The binder, a small helical protein, covered a surface formed by a helix, the adjoining strands and nearby loops of a bacterial helix-turn-helix domain-containing protein. All structures and outcomes reported here came from a structural model and, however plausible, have not been checked by experiment.

Target sequence: MILEEIMSGESLYLEFKRDIPDKSEKYMKTVVAFANGSGGRIVFGIEDRTHEVIGIEQESVFRVMDGITTAICDSCTPMITPIVSMASITDKIVIIVTIQVGGQRPYYITAKGKENGTYIRVSGTTRPADPFVL

Starting binder sequence: RLKEDKKELKELLKQLKKIMKEDGLEDDEAANGVIEKAEKVLKAADDDDDDDDAEKKIKKVMKMVRAVWKAIALIRQYVEFRRMLR

Here is the predicted structure of the unmutated complex.
Amino acid sequence: MILEEIMSGESLYLEFKRDIPDKSEKYMKTVVAFANGSGGRIVFGIEDRTHEVIGIEQESVFRVMDGITTAICDSCTPMITPIVSMASITDKIVIIVTIQVGGQRPYYITAKGKENGTYIRVSGTTRPADPFVL
Amino acid sequence: RLKEDKKELKELLKQLKKIMKEDGLEDDEAANGVIEKAEKVLKAADDDDDDDDAEKKIKKVMKMVRAVWKAIALIRQYVEFRRMLR
Repeated sequence: MILEEIMSGESLYLEFKRDIPDKSEKYMKTVVAFANGSGGRIVFGIEDRTHEVIGIEQESVFRVMDGITTAICDSCTPMITPIVSMASITDKIVIIVTIQVGGQRPYYITAKGKENGTYIRVSGTTRPADPFVL
Repeated sequence: RLKEDKKELKELLKQLKKIMKEDGLEDDEAANGVIEKAEKVLKAADDDDDDDDAEKKIKKVMKMVRAVWKAIALIRQYVEFRRMLR
């Protein structure tokens, strides 16, 4: 269950974001890292340090889900097709972005190119890929 | 490049068919029309390995397939959102 996973904290397969960042690149690195790794989820509306469920404003939820979906579909090469959903946790709404493992590695942020835009997931952190991985 | 683009289009078609099945849209005429067009372009590209024309056609249909996939995903997200509001 997602609440149990929240209590366990971030991992190879799970990342928390309190807010939707102004620049999609901030979460796009983790999106491509999950696709290059074993898949994973980004949950928006959770404080990453305390694991407090903050939630997303109800009137913004659809706009945010649409924006995240569009940004991911348009920003990654090969294309990543995310599953973007919502859940109610402690009477707050969070947005869950599920990235399946990619079959056409390496995935990278299109605007940065393969060498500069490829990221991998290591023990709950997102890091640039080593050139030898490319 | 053509080889990579063909592989990407094949994967994207797989994802489109998957979301259509999950959402009960397997008989949707518009989406199937885009799928048929993309499959024809892929078949033609297999017959003609290194044609700039083939690559342009692949990229064009990829844009169409992406647009259909995004439209279905958006409808799913909207339905989920409306359910939350009840």

Below, binder residues are labelled as such or given by position, and all other residues belong to the target. At the outset, the binder's first helix lay against the loop residues P78, M79, T81 and Q104. Its third helix ran from M79 along the target helix (D74 to Q58) and reached the strand residues S85, M86 and I93. Each round was built on, and compared with, the best design so far, termed the template.

Round 1 combined E to L at position 8 with M to W at position 84. The glutamate had rested on P78 and hydrogen-bonded to the backbone of M79, and the methionine had lain against M86 and I93. Predicted affinity decreased, and the template was kept. The variant could not be placed reliably on the target, so its contacts were unknown. Either the lost hydrogen-bonding group or the bulky indole could have been responsible.

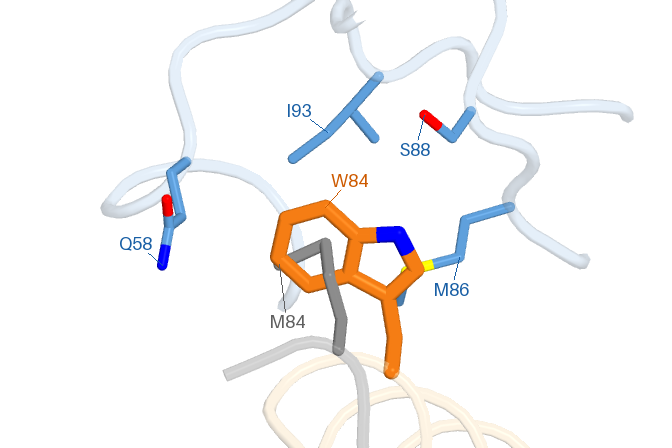
M to W at binder position 84 near Q58, M86, S88 and I93, with the old side chain gray, the new one orange and target residues blue. Each close-up shows one of several predicted models, with close polar atoms joined by dashes; the description keeps to bonds found in a majority of the models.

Round 2 substituted Q to N at position 77, where the glutamine had contacted F62 and M65 and hydrogen-bonded to T69. The substitution was predicted to strengthen binding and entered the template. Asparagine retained the M65 contact and the bond to T69, and added a hydrogen bond to D66. Being one methylene shorter, it probably held its amide at a better distance from these polar groups on the target helix.

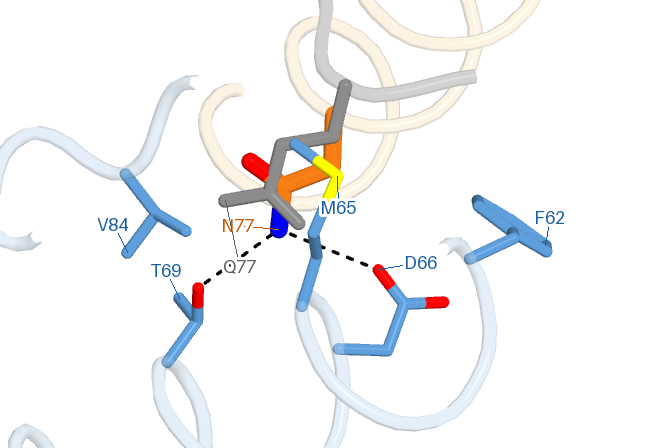
Q to N at binder position 77, with target F62, M65, D66, T69 and V84.

In round 3, the substitution was E to Q at position 80. The glutamate had lain against M65, S85 and M86, with a hydrogen bond to the M86 backbone. Predicted affinity increased, and this variant became the template. Glutamine preserved those interactions and also bonded to the backbone of V84. An amide can both donate and accept hydrogen bonds, whereas a carboxylate only accepts, which likely made glutamine the better partner for an exposed strand edge. It may also have been less costly to bury beside the methionines.

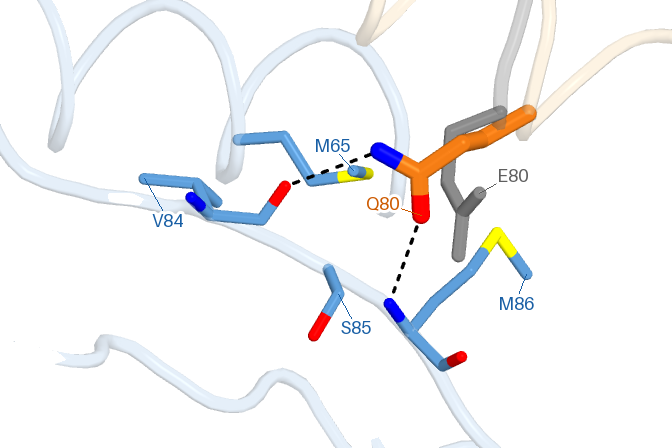
E to Q at binder position 80, with target M65, V84, S85 and M86.

Round 4 paired K to S at position 70 with Y to W at position 78. The lysine had touched C73 and formed a salt bridge with D74, while the tyrosine had rested on F62. The result was a large predicted loss, and neither substitution was retained. No dependable bound arrangement emerged. Serine could not have maintained the salt bridge, and tryptophan may have fitted poorly against F62, but the two effects could not be separated.

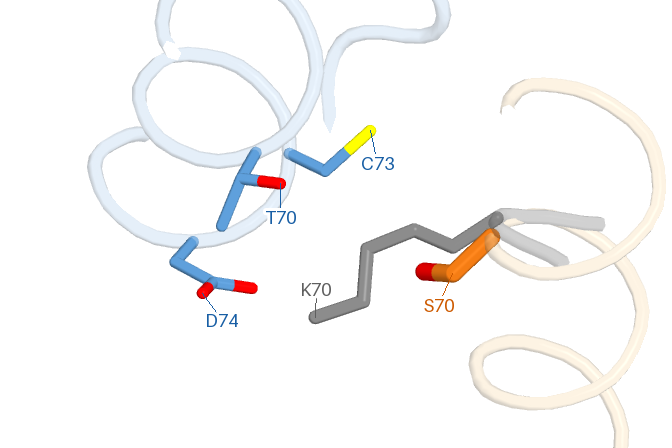
K to S at binder position 70, with the variant laid onto the earlier design's pose beside T70, C73 and D74.

Round 5 tested E to A at position 4, whose glutamate only grazed Q104. Predicted affinity was essentially unchanged, and the template stood. Alanine made similarly faint contact, suggesting that this side chain at the rim of the interface contributed little.

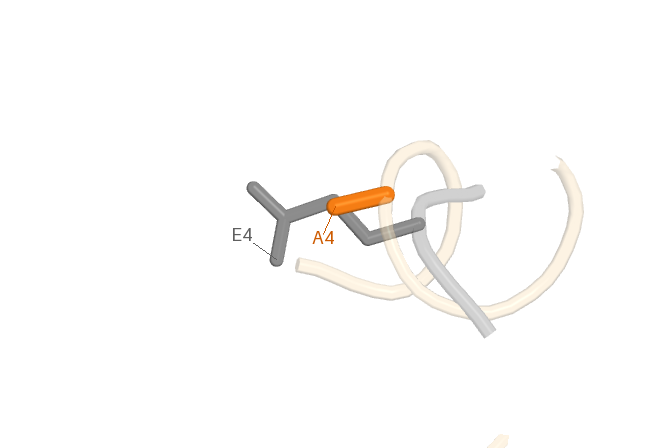
E to A at binder position 4, with no target residue close enough to be drawn.

Round 6 introduced L to F at position 12, where the leucine had packed against M79. This was predicted to be very harmful and was discarded. Phenylalanine still reached M79, but binder W69 lost contact with C73 and P82 and shifted onto M79, and binder K18 lost a hydrogen bond to Q100. The larger, rigid ring may have disturbed the way the first and third helices sat together around the target loop.

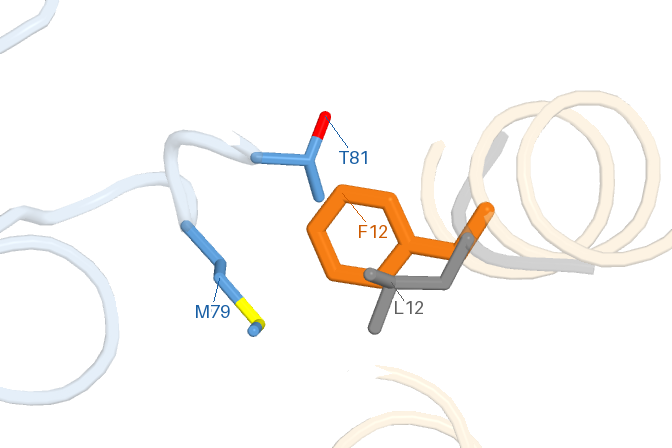
L to F at binder position 12, with target M79 and T81.

Round 7 made two substitutions, K to T at position 7 and N to Y at position 77. The lysine had touched Q104. The asparagine had contacted F62 and M65 and hydrogen-bonded to D66, T69 and the M65 backbone. Predicted affinity fell sharply, so the template was unaltered. Threonine kept the Q104 contact and added a backbone hydrogen bond to it. Tyrosine lay against F62, M65, T69 and V84 and still bonded to T69, but not to D66 or the M65 backbone. Forcing a large ring into a compact polar site was a plausible cause, although neither substitution was tested alone.

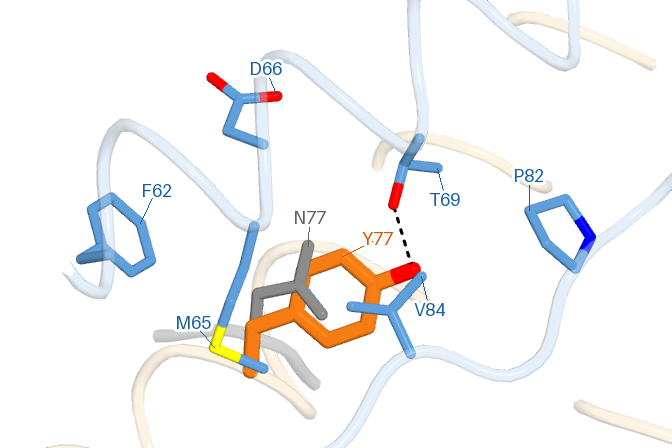
N to Y at binder position 77, with target F62, M65, D66, T69, P82 and V84.

Round 8 combined A to L at position 73 with M to F at position 84. The alanine had scarcely reached T69, and the methionine had contacted Q58, M86 and I93. Together they gave a predicted gain, and both were carried forward. Leucine packed against T69 and T81, and phenylalanine against M86, S88 and I93. Elsewhere, binder Q15 gained a hydrogen bond to T81 and binder R66 one to the C73 backbone. Leucine may have filled space left empty by alanine, and the flat ring may have suited the largely nonpolar strand surface, but their individual shares were unresolved.

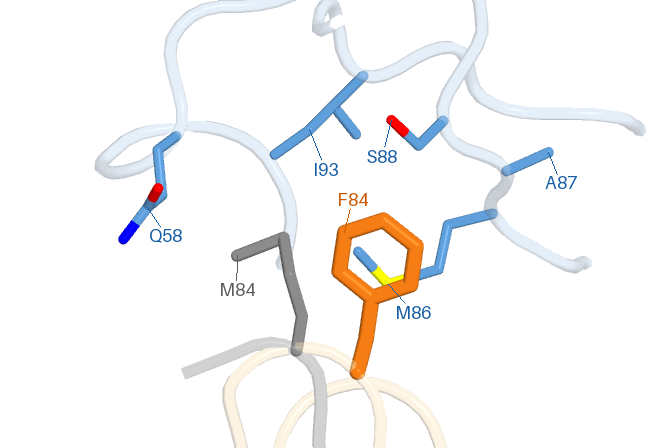
M to F at binder position 84, with target Q58, M86, A87, S88 and I93.

In round 9, the substitution was V to R at position 34, a site in the second helix with no persistent target contact. It was predicted to weaken binding greatly and was not adopted. Arginine reached F62 and formed a salt bridge with D66, while binder E11 lost M79 and Q104 and binder L12 lost M79. In this model, a new ion pair thus came with a loosened first helix, though the contacts did not establish that one caused the other.

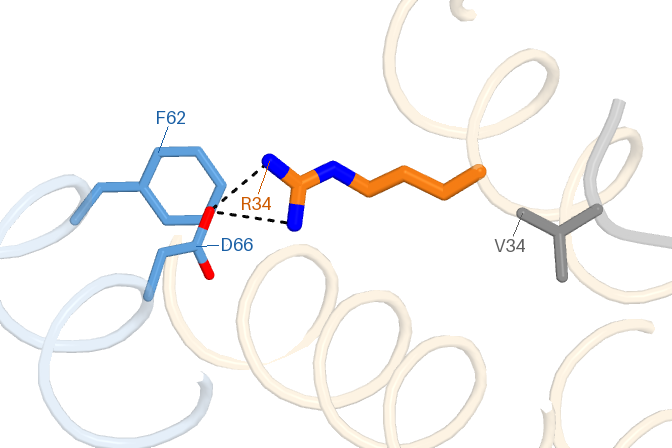
V to R at binder position 34, with the old binder laid onto the new pose beside F62 and D66.

Round 10 examined K to E at position 18, where the lysine had brushed Q100. A predicted loss followed, leaving the template in place. Glutamate made no lasting contact with the target, and the hydrogen bonds from binder Q15 to T81 and binder R66 to C73 disappeared. The charge reversal may have mattered, but so marginal a contact did not readily explain the result.

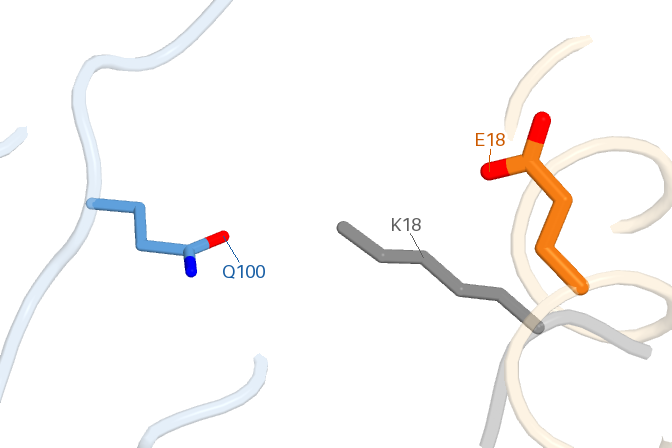
K to E at binder position 18, with target Q100.

Round 11 joined V to R at position 34 with W to I at position 69. The valine had no regular target partner, whereas the tryptophan had contacted C73, M79, I80 and T81 and hydrogen-bonded to T81. The pair was predicted to be harmless but offered no advantage, and the template was kept. This time arginine did not engage the target. Isoleucine retained M79 and T81, and binder I19 also reached T81. The indole was evidently dispensable in this combination, but the contacts did not explain why the penalty of round 9 vanished.

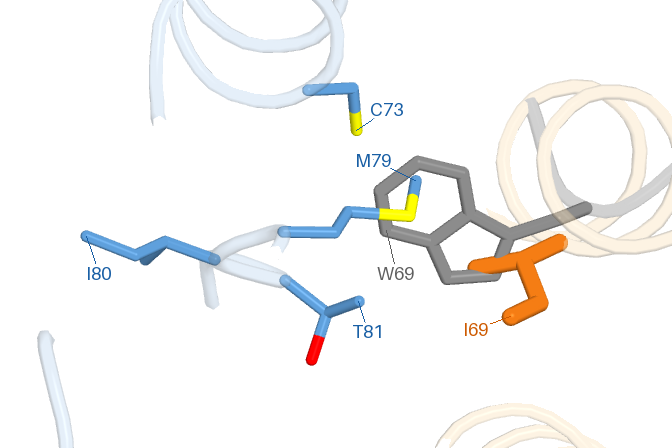
W to I at binder position 69, with target C73, M79, I80 and T81.

Round 12 substituted E to P at position 8, whose glutamate by then only skimmed M79. Predicted affinity held level, and the proline was not taken up. It too skimmed M79, while binder Q15 gained hydrogen bonds to the backbones of M79 and T81. Proline usually disrupts helices, but may have been tolerated because it lay toward the start of the helix and replaced little interaction.

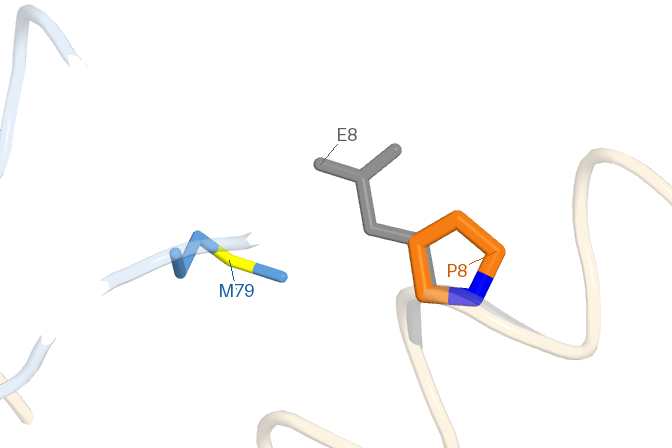
E to P at binder position 8, with target M79.

Round 13 coupled V to R at position 34, which lay clear of the target, with Y to L at position 78, which rested on F62. The combination was predicted to be harmful and was set aside. Arginine again found no stable partner, and leucine kept the F62 contact. Binder E11 lost M79 and Q104, and binder Q15 lost its bond to T81. Since the arginine alone had already brought a large predicted loss, leucine could not be assigned the blame.

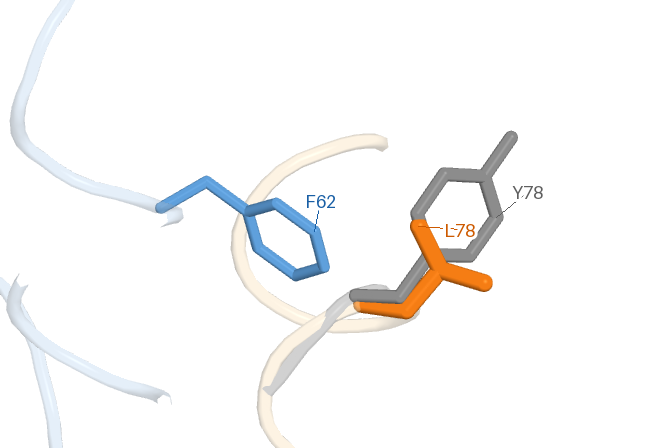
Y to L at binder position 78, with target F62.

Round 14 tested L to F at position 74, where the leucine had lain against D66 and T69. The substitution was predicted to be neutral, and leucine stayed in the template. Phenylalanine kept D66 and exchanged T69 for F62, apparently trading one packing contact for another of similar value. The bonds from binder Q15 and R66 were lost here as in round 10, so their absence did not by itself imply weaker predicted binding.

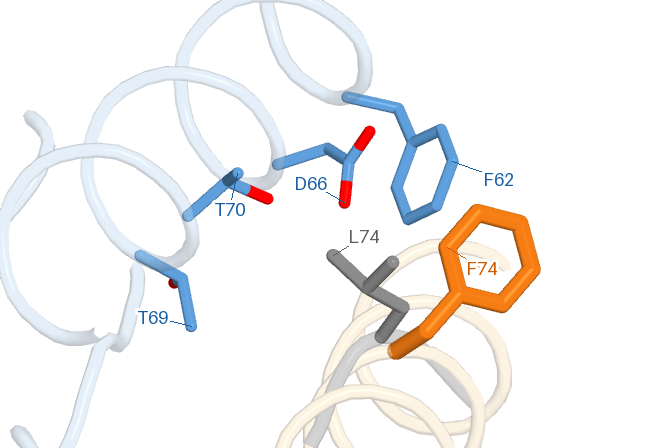
L to F at binder position 74, with target F62, D66, T69 and T70.

In round 15, the substitution was E to Q at position 11, whose glutamate had contacted M79 and Q104. There was no appreciable predicted gain or loss, and the template remained. Glutamine touched only Q104, while binder Q15 picked up contact with M79. The negative charge at this position appeared to be unnecessary.

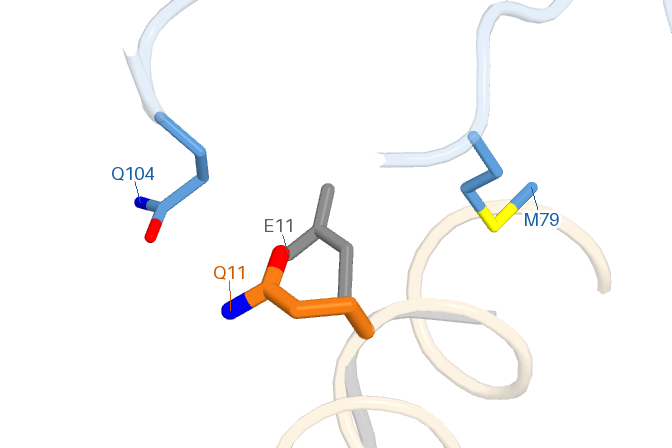
E to Q at binder position 11, with target M79 and Q104.

Round 16 combined A to R at position 30 with M to H at position 62, neither of which had contacted the target consistently. Predicted affinity decreased steeply, and both were rejected. Arginine just grazed D66 and histidine stayed off the target, yet binder E11 lost M79 and Q104 and binder L12 lost M79, as in round 9. Either substitution may have acted indirectly, by altering how the binder's helices packed together.

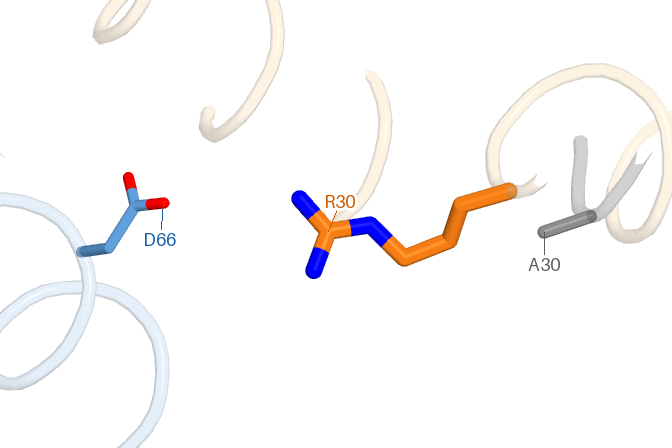
A to R at binder position 30, with the old binder laid onto the new pose beside D66.

Round 17 introduced E to S at position 11, replacing the glutamate that lay against M79 and Q104. Predicted binding was about the same, so the template was retained. Serine hydrogen-bonded to Q104, and binder Q15 bonded to the backbones of M79 and T81. Together with round 15, this suggested that polar side chains of different lengths served equally well here.

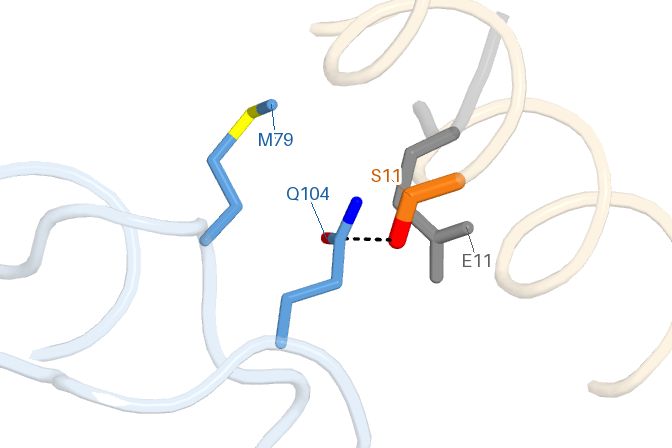
E to S at binder position 11, with target M79 and Q104.

Round 18 paired Y to I at position 78 with F to W at position 81. The tyrosine had rested on F62, and the phenylalanine had contacted V61, F62 and M86. The pair was predicted to weaken binding and was not kept. Both new residues touched F62, but tryptophan did not reach V61 or M86. The indole may have been too large to settle into that hydrophobic patch, although isoleucine, being β-branched and less favorable in a helix, could also have contributed.

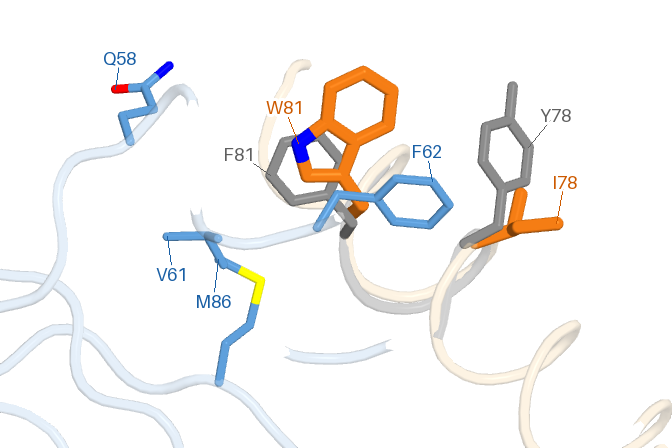
F to W at binder position 81 and Y to I at position 78, with target Q58, V61, F62 and M86.

The best design overall was the one obtained in round 8, carrying A to L at position 73, Q to N at position 77, E to Q at position 80 and M to F at position 84. Its interface was modelled with confidence, and its predicted affinity was far higher than that of the starting design.

Final binder sequence: RLKEDKKELKELLKQLKKIMKEDGLEDDEAANGVIEKAEKVLKAADDDDDDDDAEKKIKKVMKMVRAVWKAILLIRNYVQFRRFLR

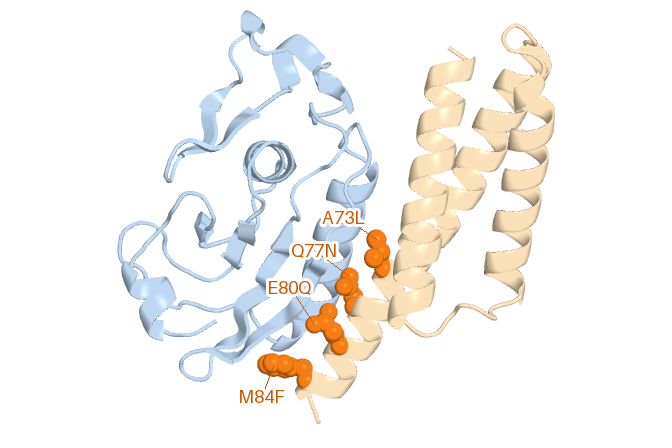
The whole final complex, with the target pale blue, the binder pale orange and side chains that differ from the start as orange spheres.

Overall, the predictions favored an interface carried mainly by the binder's third helix. The clearest preferences were for amides: a short one at position 77, bonding to D66, T69 and the M65 backbone, and glutamine at position 80, bonding to the strand backbone. Around these, the favored design placed leucine at position 73 against T69 and T81, tyrosine at 78 on F62, phenylalanine at 81 on V61, F62 and M86, and phenylalanine at 84 on M86, S88 and I93. It also kept lysine at position 70 opposite D74, leucine at 12 against M79 and a hydrophobic residue at 69 on the same loop. Position 74 accepted leucine or phenylalanine, and positions 4, 8 and 11 tolerated the single substitutions tried.

The predictions disfavored phenylalanine at position 12, glutamate at 18 and, in most settings, arginine at 34, even when it formed a salt bridge. Variants with tyrosine at 77, tryptophan at 78, 81 or 84, serine at 70 or arginine at 30 also fared worse, though each carried a second substitution. In the model, this surface rewarded well-placed amides and closely fitting nonpolar side chains more than the largest rings or added charges.